# Mutations in an antibody Fv directed at a DUF1659 protein

Target, a DUF1659 domain-containing protein from Eubacterium: MAYERQKLKNELKIYLNYGEEGGKIKKKLKTFGGLSTDEAIATPEAVVRTAKALGTLMDPIISDITNVMYYDNIETA

Starting Fv, numbered sequentially along each chain: VH: EVQLVESGGGLVKPGGSLRLSCAASGYTLNKYILHWVRQAPGKGLEWIGYIIALADFRHYNEKFKTRFTISVDKAKNSAYLQMNSLRAEDTAVYYCTRFDLKIGALDYWGQGTLVTVSS VL: DIQMTQSPSSLSASVGDRVTITCRASEDINDDLAWYQQKPGKVPKLLIYDADTLQTGVPSRFSGTGSGTDYTLTISSLQPEDVATYFCQQDVNFSLTFGQGTKLEIK

Predicted starting complex, target first:
Amino acid sequence: MAYERQKLKNELKIYLNYGEEGGKIKKKLKTFGGLSTDEAIATPEAVVRTAKALGTLMDPIISDITNVMYYDNIETA
Amino acid sequence: EVQLVESGGGLVKPGGSLRLSCAASGYTLNKYILHWVRQAPGKGLEWIGYIIALADFRHYNEKFKTRFTISVDKAKNSAYLQMNSLRAEDTAVYYCTRFDLKIGALDYWGQGTLVTVSS
Amino acid sequence: DIQMTQSPSSLSASVGDRVTITCRASEDINDDLAWYQQKPGKVPKLLIYDADTLQTGVPSRFSGTGSGTDYTLTISSLQPEDVATYFCQQDVNFSLTFGQGTKLEIK
Repeated sequence: MAYERQKLKNELKIYLNYGEEGGKIKKKLKTFGGLSTDEAIATPEAVVRTAKALGTLMDPIISDITNVMYYDNIETA
Repeated sequence: EVQLVESGGGLVKPGGSLRLSCAASGYTLNKYILHWVRQAPGKGLEWIGYIIALADFRHYNEKFKTRFTISVDKAKNSAYLQMNSLRAEDTAVYYCTRFDLKIGALDYWGQGTLVTVSS
Repeated sequence: DIQMTQSPSSLSASVGDRVTITCRASEDINDDLAWYQQKPGKVPKLLIYDADTLQTGVPSRFSGTGSGTDYTLTISSLQPEDVATYFCQQDVNFSLTFGQGTKLEIK
């Protein structure tokens, strides 16, 4: 095989809703690096549980929880 | 009152290992994120990594992630930085510091512990 | 990763002067910026968070402004006890990045 995709990193994305300020909903995205790139460890349940634990350390309401897997695409010659 | 006290620094030879401790009092580690930051003599601040004790979640600066490991002992309300394969450039004062997610900043710092890596 | 560039690297000013220190991010950090003061021989101390909010107990002569990529720390009337190195720090992705520091001295 001349090309491979290697997992580089996995990021947890937590979307936070701070309620209305000036007639607009104030939202922020908080990104936490360091999720396992092994999907058997970083399961949907593990990701959501981690995000909810982090949410107890913050004031705003969590509106969305996502993760983003990053890949290197490499030529193996 | 919130206090963070580092210990375990000292002189170590290149290639050696050292484990730093950070004892927290006045709050529980489960309520905040704990970061390790270092400062080489006369230099700026360099972020090493953090642990979220509540979630057992760790993240490291890529520079350190193969050699350094952060852990916690919740019963002792303490965090640790395990440093392996130490080099001369790892000579620095090492701080543990508390990150408050509500404000997005490091609001309490320990006094630091000096690590010197020298032959 | 997001790089933080402080300007100037060092400066000298007189007691009573208005001092400004700038911090530029390599990309938009959406006001997720903090300023720290490190007096000689001391540990860093939080001054400002969220770009413009003073930490409790910080004198009102300190203020922060800016948005997007450009942020400024201002000392409205320099005092002798403000001799320190000042650092900015972003936390957008919690892979924290500090500026290189600005060393402030009194003439």

All structures and binding outcomes described here were computed, not measured.

## The VH loops and VL CDR1

Variant 1 changed VH phenylalanine 57 to glutamate and VL aspartate 32 to tyrosine, and predicted affinity decreased. VH Phe57 had lain against target Phe32, Gly33, Gly34, Leu35 and Thr50, while VL Asp32 had formed salt bridges with target Lys28 and Lys30. No reliable complex emerged; either charging a packing position or removing those bridges could have been responsible.

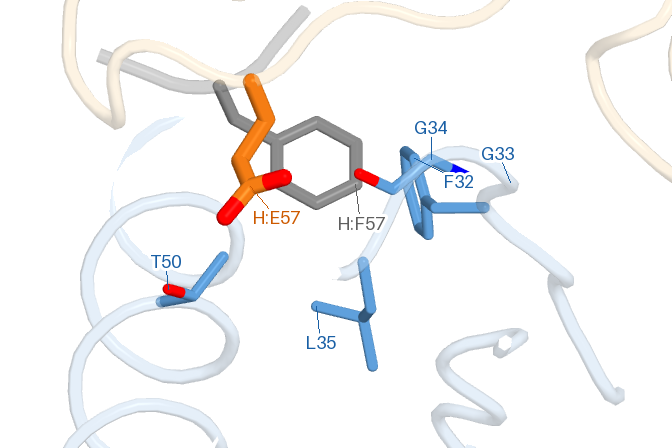
VH phenylalanine 57 to glutamate near target Phe32 and Leu35, with the old side chain gray, the new one orange and target residues blue. Only one of the repeated predictions is pictured each time, with dashes for its possible hydrogen bonds; some don't hold up in repeat predictions, and the text doesn't count them.

Variant 2 combined VH isoleucine 33 to asparagine, phenylalanine 57 to alanine and histidine 59 to arginine. Predicted affinity fell. VH Ile33 had only grazed target Phe32, whereas VH Phe57 and His59 had both covered target Gly33 and Gly34. Disturbing that cover may have mattered, but the new placement was uncertain.

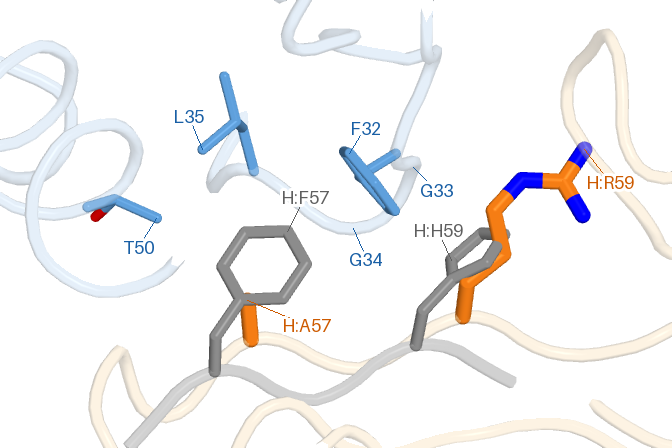
VH phenylalanine 57 to alanine and histidine 59 to arginine beside target Gly33 and Gly34.

In variant 3, VH leucine 101 to tyrosine lowered predicted affinity. The leucine had nestled against target Phe32, Leu57 and Met58. The variant could not be placed reliably, suggesting that this hydrophobic patch poorly accommodated a larger ring with a polar tip.

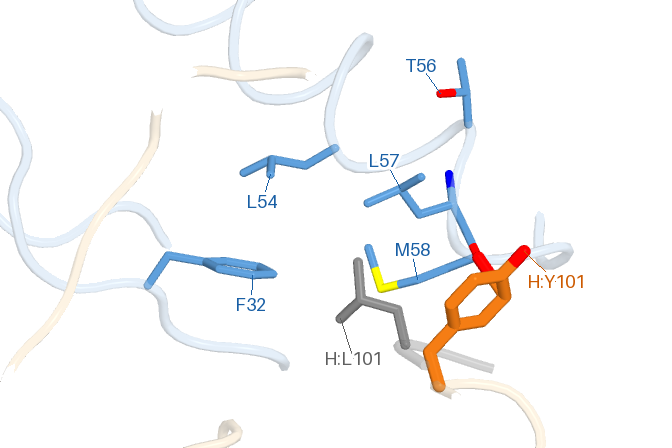
VH leucine 101 to tyrosine near target Phe32, Leu57 and Met58.

Variant 4, VH alanine 55 to valine, increased predicted affinity and replaced the starting design as the parent. Alanine had scarcely reached target Thr50 and Ala53; valine packed against target Thr50 and Leu54. Its extra methyl groups probably filled space along the helix, outweighing a lost contact between VH His59 and target Gly34.

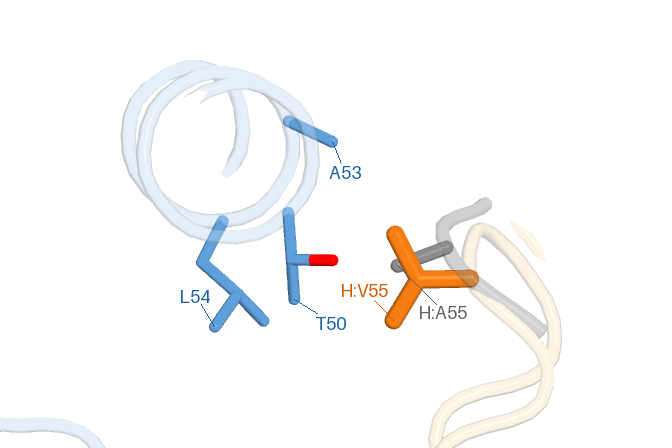
VH alanine 55 to valine beside target Thr50, Ala53 and Leu54.

## The target's strand lysines and hydrophobic patch

Variant 5 carried VH asparagine 30 to aspartate, isoleucine 33 to valine and glycine 104 to aspartate. Predicted affinity increased, and all three were kept. VH positions 30 and 33 made little or no contact before or after, but Asp104 formed new salt bridges with target Lys28 and Lys30. VL Asp50 also gained bridges to target Lys26 and Lys28, and VH Lys102 met target Met58, while VL Asp32 and Phe94 let go of target Lys30. Charge pairing was a plausible cause, although no mutation was tested alone.

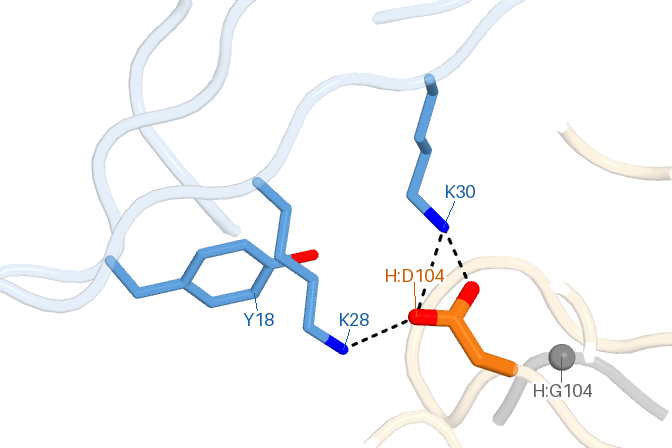
VH glycine 104 to aspartate near target Lys28 and Lys30.

With VH phenylalanine 57 to leucine and VL asparagine 30 to aspartate, variant 6 rose in predicted affinity and became the parent. Leucine retained only target Gly34 and Leu35 from the ring's broader footprint. VL position 30 went from brushing target Lys28 to forming a backbone hydrogen bond with it. Added negative charge near the lysines may have helped, but the two contributions could not be separated.

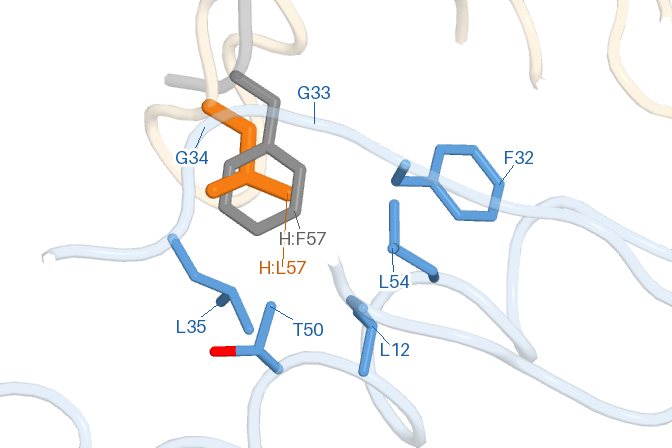
VH phenylalanine 57 to leucine beside target Phe32, Gly34 and Leu35.

Variant 7 paired VH leucine 54 to tyrosine with VH leucine 101 to isoleucine, giving a decrease in predicted affinity. Tyrosine preserved the contacts with target Ala53 and Leu57. Isoleucine kept a backbone hydrogen bond to target Lys30 and packing against target Leu57 and Met58, but lost target Phe32. Its earlier branching may have fitted less well, though the tyrosine could also have contributed.

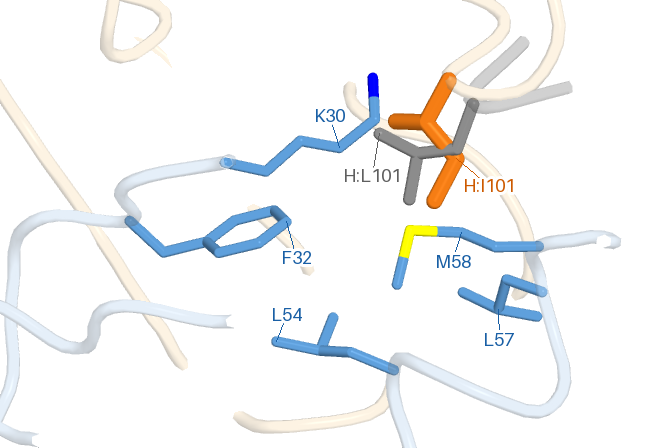
VH leucine 101 to isoleucine near target Phe32, Leu57 and Met58.

Variant 8 introduced VH leucine 57 to serine, histidine 59 to glycine and leucine 101 to lysine. Predicted affinity dropped sharply, and no dependable complex was obtained. The first two mutations trimmed side chains that had covered target Gly33 to Leu35, and the third presumably brought a charge into the hydrophobic patch.

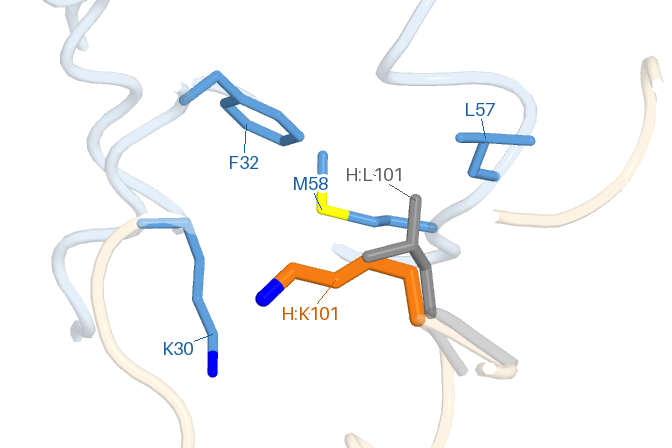
VH leucine 101 to lysine near target Lys30, Phe32, Leu57 and Met58.

In variant 9, VH aspartate 30 to serine, valine 55 to tyrosine and leucine 101 to histidine produced a large decrease in predicted affinity. VH Asp30 had been peripheral, whereas Val55 and Leu101 had sat against the target helix. Crowding by tyrosine and the polarity of histidine were possible causes, but the model was too uncertain to show either.

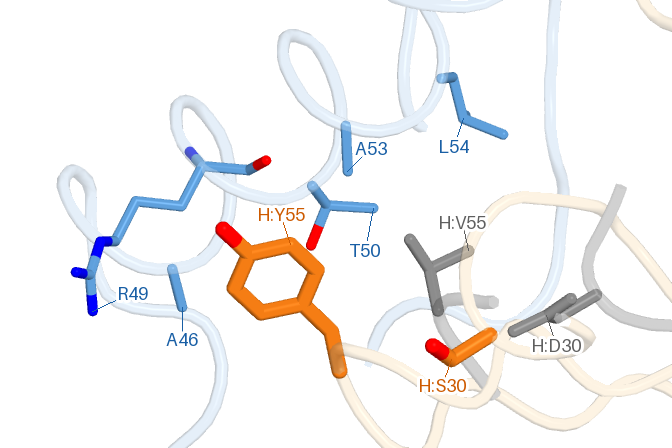
VH valine 55 to tyrosine and aspartate 30 to serine, with target Thr50, Ala53 and Leu54.

Variant 10 changed VH leucine 57 to proline, leucine 101 to glycine and aspartate 104 to isoleucine. Predicted affinity fell steeply, leaving the binding mode unresolved. The mutations removed both leucine side chains and the acid that had paired with target Lys30; proline and glycine might also have altered the loop backbones.

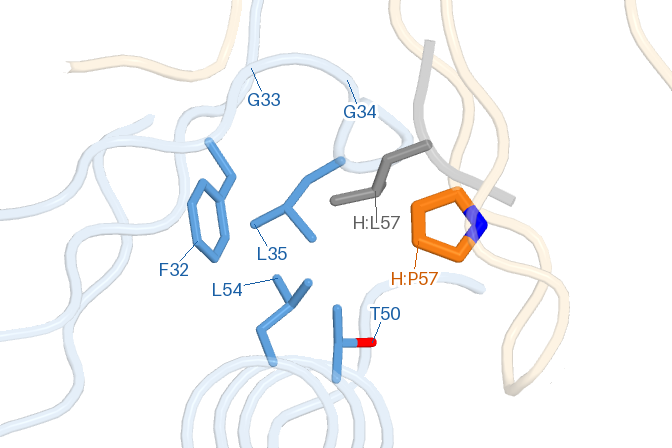
VH leucine 57 to proline beside target Gly34 and Leu35.

## The rim of the interface

Variant 11 combined VH leucine 57 to isoleucine, arginine 58 to glutamate and histidine 59 to serine. Predicted affinity was essentially unchanged, so the parent stayed. Isoleucine held target Gly34 but lost Leu35, VH position 58 remained marginal, and serine still met target Gly33. This stretch appeared to tolerate some variation.

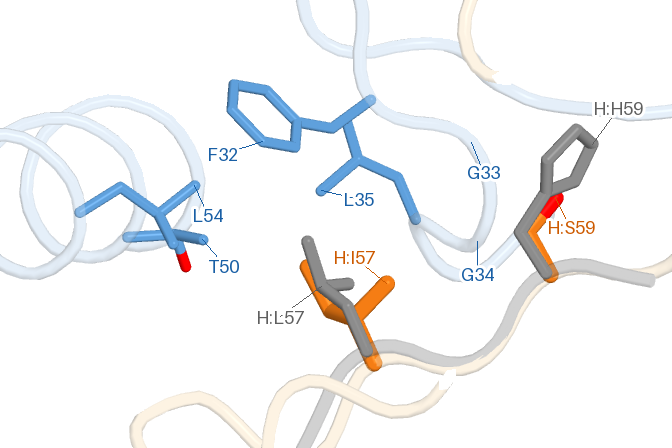
VH leucine 57 to isoleucine and histidine 59 to serine near target Gly33, Gly34 and Leu35.

Variant 12, VH lysine 31 to arginine, left predicted affinity about level and was not kept. Lysine had skimmed target Leu57; arginine packed against it and hydrogen-bonded to the backbone of target Thr56. The added contacts brought no evident benefit.

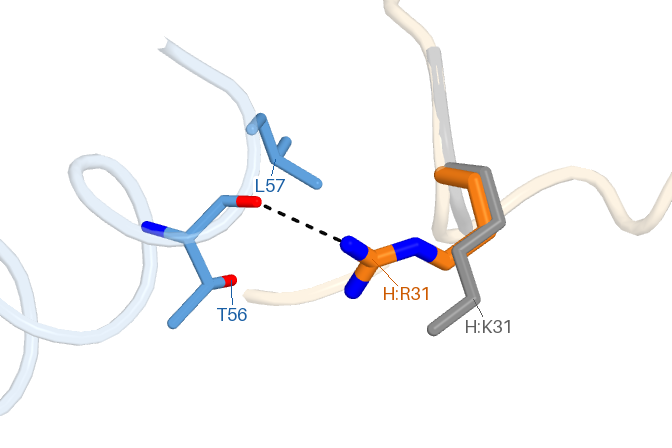
VH lysine 31 to arginine beside target Thr56 and Leu57.

After VH leucine 106 to methionine in variant 13, predicted affinity hardly moved, and the parent was retained. Neither side chain made a consistent contact with the target.

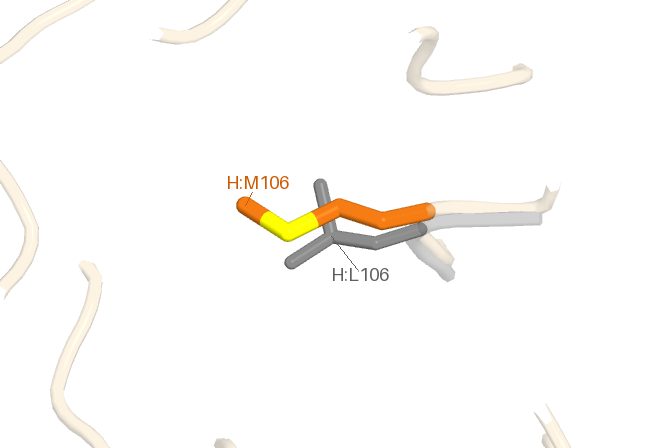
VH leucine 106 to methionine, with no target residue close enough to draw.

Variant 14 changed VL aspartate 50 to glutamine. Predicted affinity held steady, and the mutation was set aside. Glutamine gave up the salt bridge to target Lys28, perhaps at little cost because VL Asp30 and Asp32 also engaged that lysine.

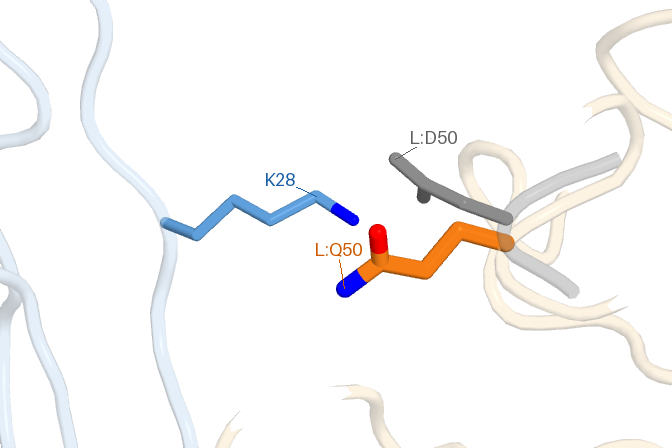
VL aspartate 50 to glutamine near target Lys28.

## VH and VL contacts around target Phe32

Variant 15 brought together VH lysine 31 to leucine, VH isoleucine 52 to tryptophan and VL aspartate 32 to tryptophan. Predicted affinity decreased greatly. VH position 31 stayed marginal. VH Ile52 had contacted target Phe32 and Leu54, whereas tryptophan lay on target Ala53, Leu54 and Leu57, and neighboring VH Leu54 and Val55 lost helix contacts. VL Trp32 traded the salt bridge to target Lys28 for packing against target Tyr18, Lys28 and Lys30. Although VL Asp91 and Phe94 gained contacts with target Lys30, the bulky rings may have displaced better-matched interactions.

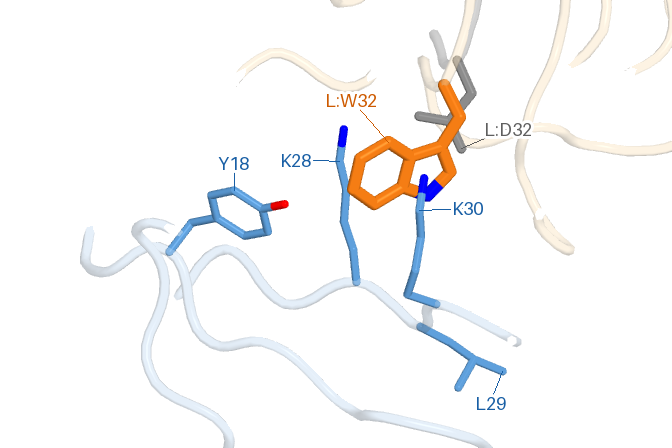
VL aspartate 32 to tryptophan near target Tyr18, Lys28 and Lys30.

Variant 16 carried VL valine 92 to lysine, asparagine 93 to serine and phenylalanine 94 to serine. An increase in predicted affinity made it the parent. VL position 92, previously out of steady contact, now grazed target Leu29 and Thr31, while VL position 93 lost its hydrogen bond and packing with target Thr31. VL Ser94 kept the contact with target Phe32, added target Thr31 and hydrogen-bonded to target Glu11. A small hydroxyl side chain may have suited these partly polar strands, though it was not tested separately.

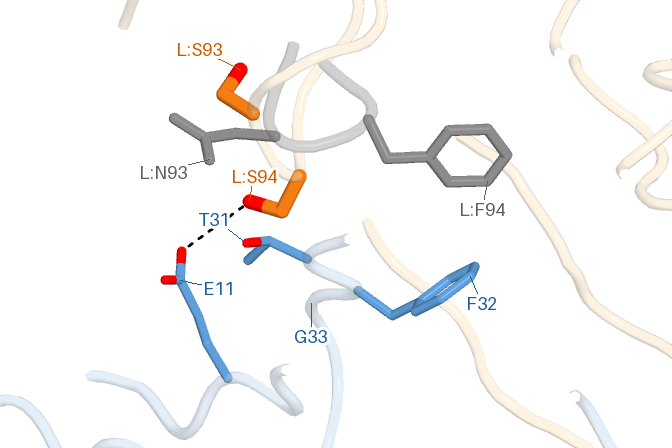
VL phenylalanine 94 to serine and asparagine 93 to serine near target Glu11, Thr31 and Phe32.

In variant 17, VH tyrosine 32 to aspartate, tyrosine 50 to isoleucine and lysine 102 to isoleucine sharply reduced predicted affinity. VH position 32 remained peripheral, but position 50 lost its hydrogen bond to the backbone of target Gly33. VH Ile102 no longer reached target Leu57 and touched target Asp59 without a salt bridge. VL Asp30 also lost its backbone bond to target Lys28. The missing polar partners probably contributed to the decrease.

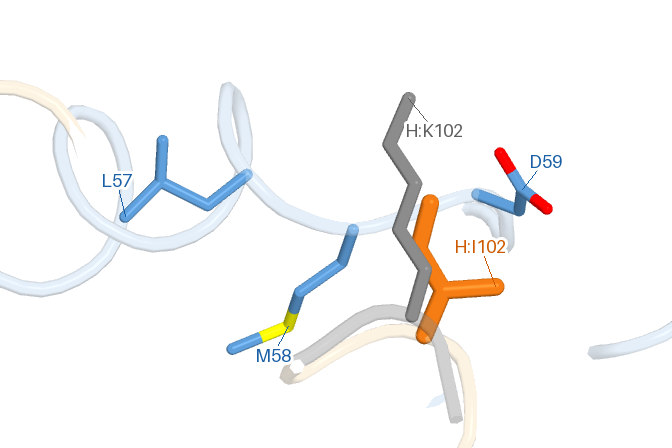
VH lysine 102 to isoleucine beside target Leu57, Met58 and Asp59.

## The whole interface

Variant 16 was the best design, with a confidently modelled interface and predicted affinity far above that of the starting Fv. It accumulated the mutations of variants 4, 5, 6 and 16.

Final Fv: VH: EVQLVESGGGLVKPGGSLRLSCAASGYTLDKYVLHWVRQAPGKGLEWIGYIIALVDLRHYNEKFKTRFTISVDKAKNSAYLQMNSLRAEDTAVYYCTRFDLKIDALDYWGQGTLVTVSS VL: DIQMTQSPSSLSASVGDRVTITCRASEDIDDDLAWYQQKPGKVPKLLIYDADTLQTGVPSRFSGTGSGTDYTLTISSLQPEDVATYFCQQDKSSSLTFGQGTKLEIK

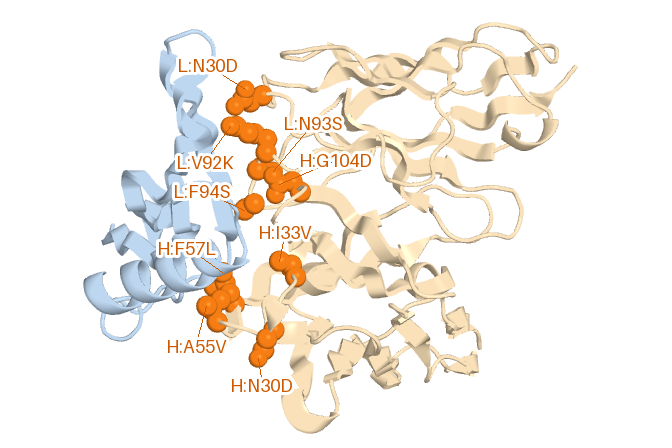
The final complex, with the target pale blue, the binder pale orange and side chains that differ from the start shown as orange spheres.

The predictions favored moderately sized aliphatic side chains against target Phe32 and the adjacent helix: VH Ile52, Leu54, Val55 and Leu101. Valine at VH 55 was the only gain isolated by a single mutation, and every variant replacing VH Leu101 lost predicted affinity. At VH 57, leucine and isoleucine both appeared compatible with the loop around target Gly34.

Around that core, the models favored complementary polar groups: acids at VH 104 and VL 30 and 32 facing target Lys28 and Lys30, VH Lys102 opposite target Asp59, and hydrogen bonds from VH Tyr50 to target Gly33 and VL Ser94 to target Glu11. They disfavored large rings or charges in the hydrophobic core, stripping its side chains, and hydrophobic replacements for those polar partners, although most of this evidence came from combined mutations.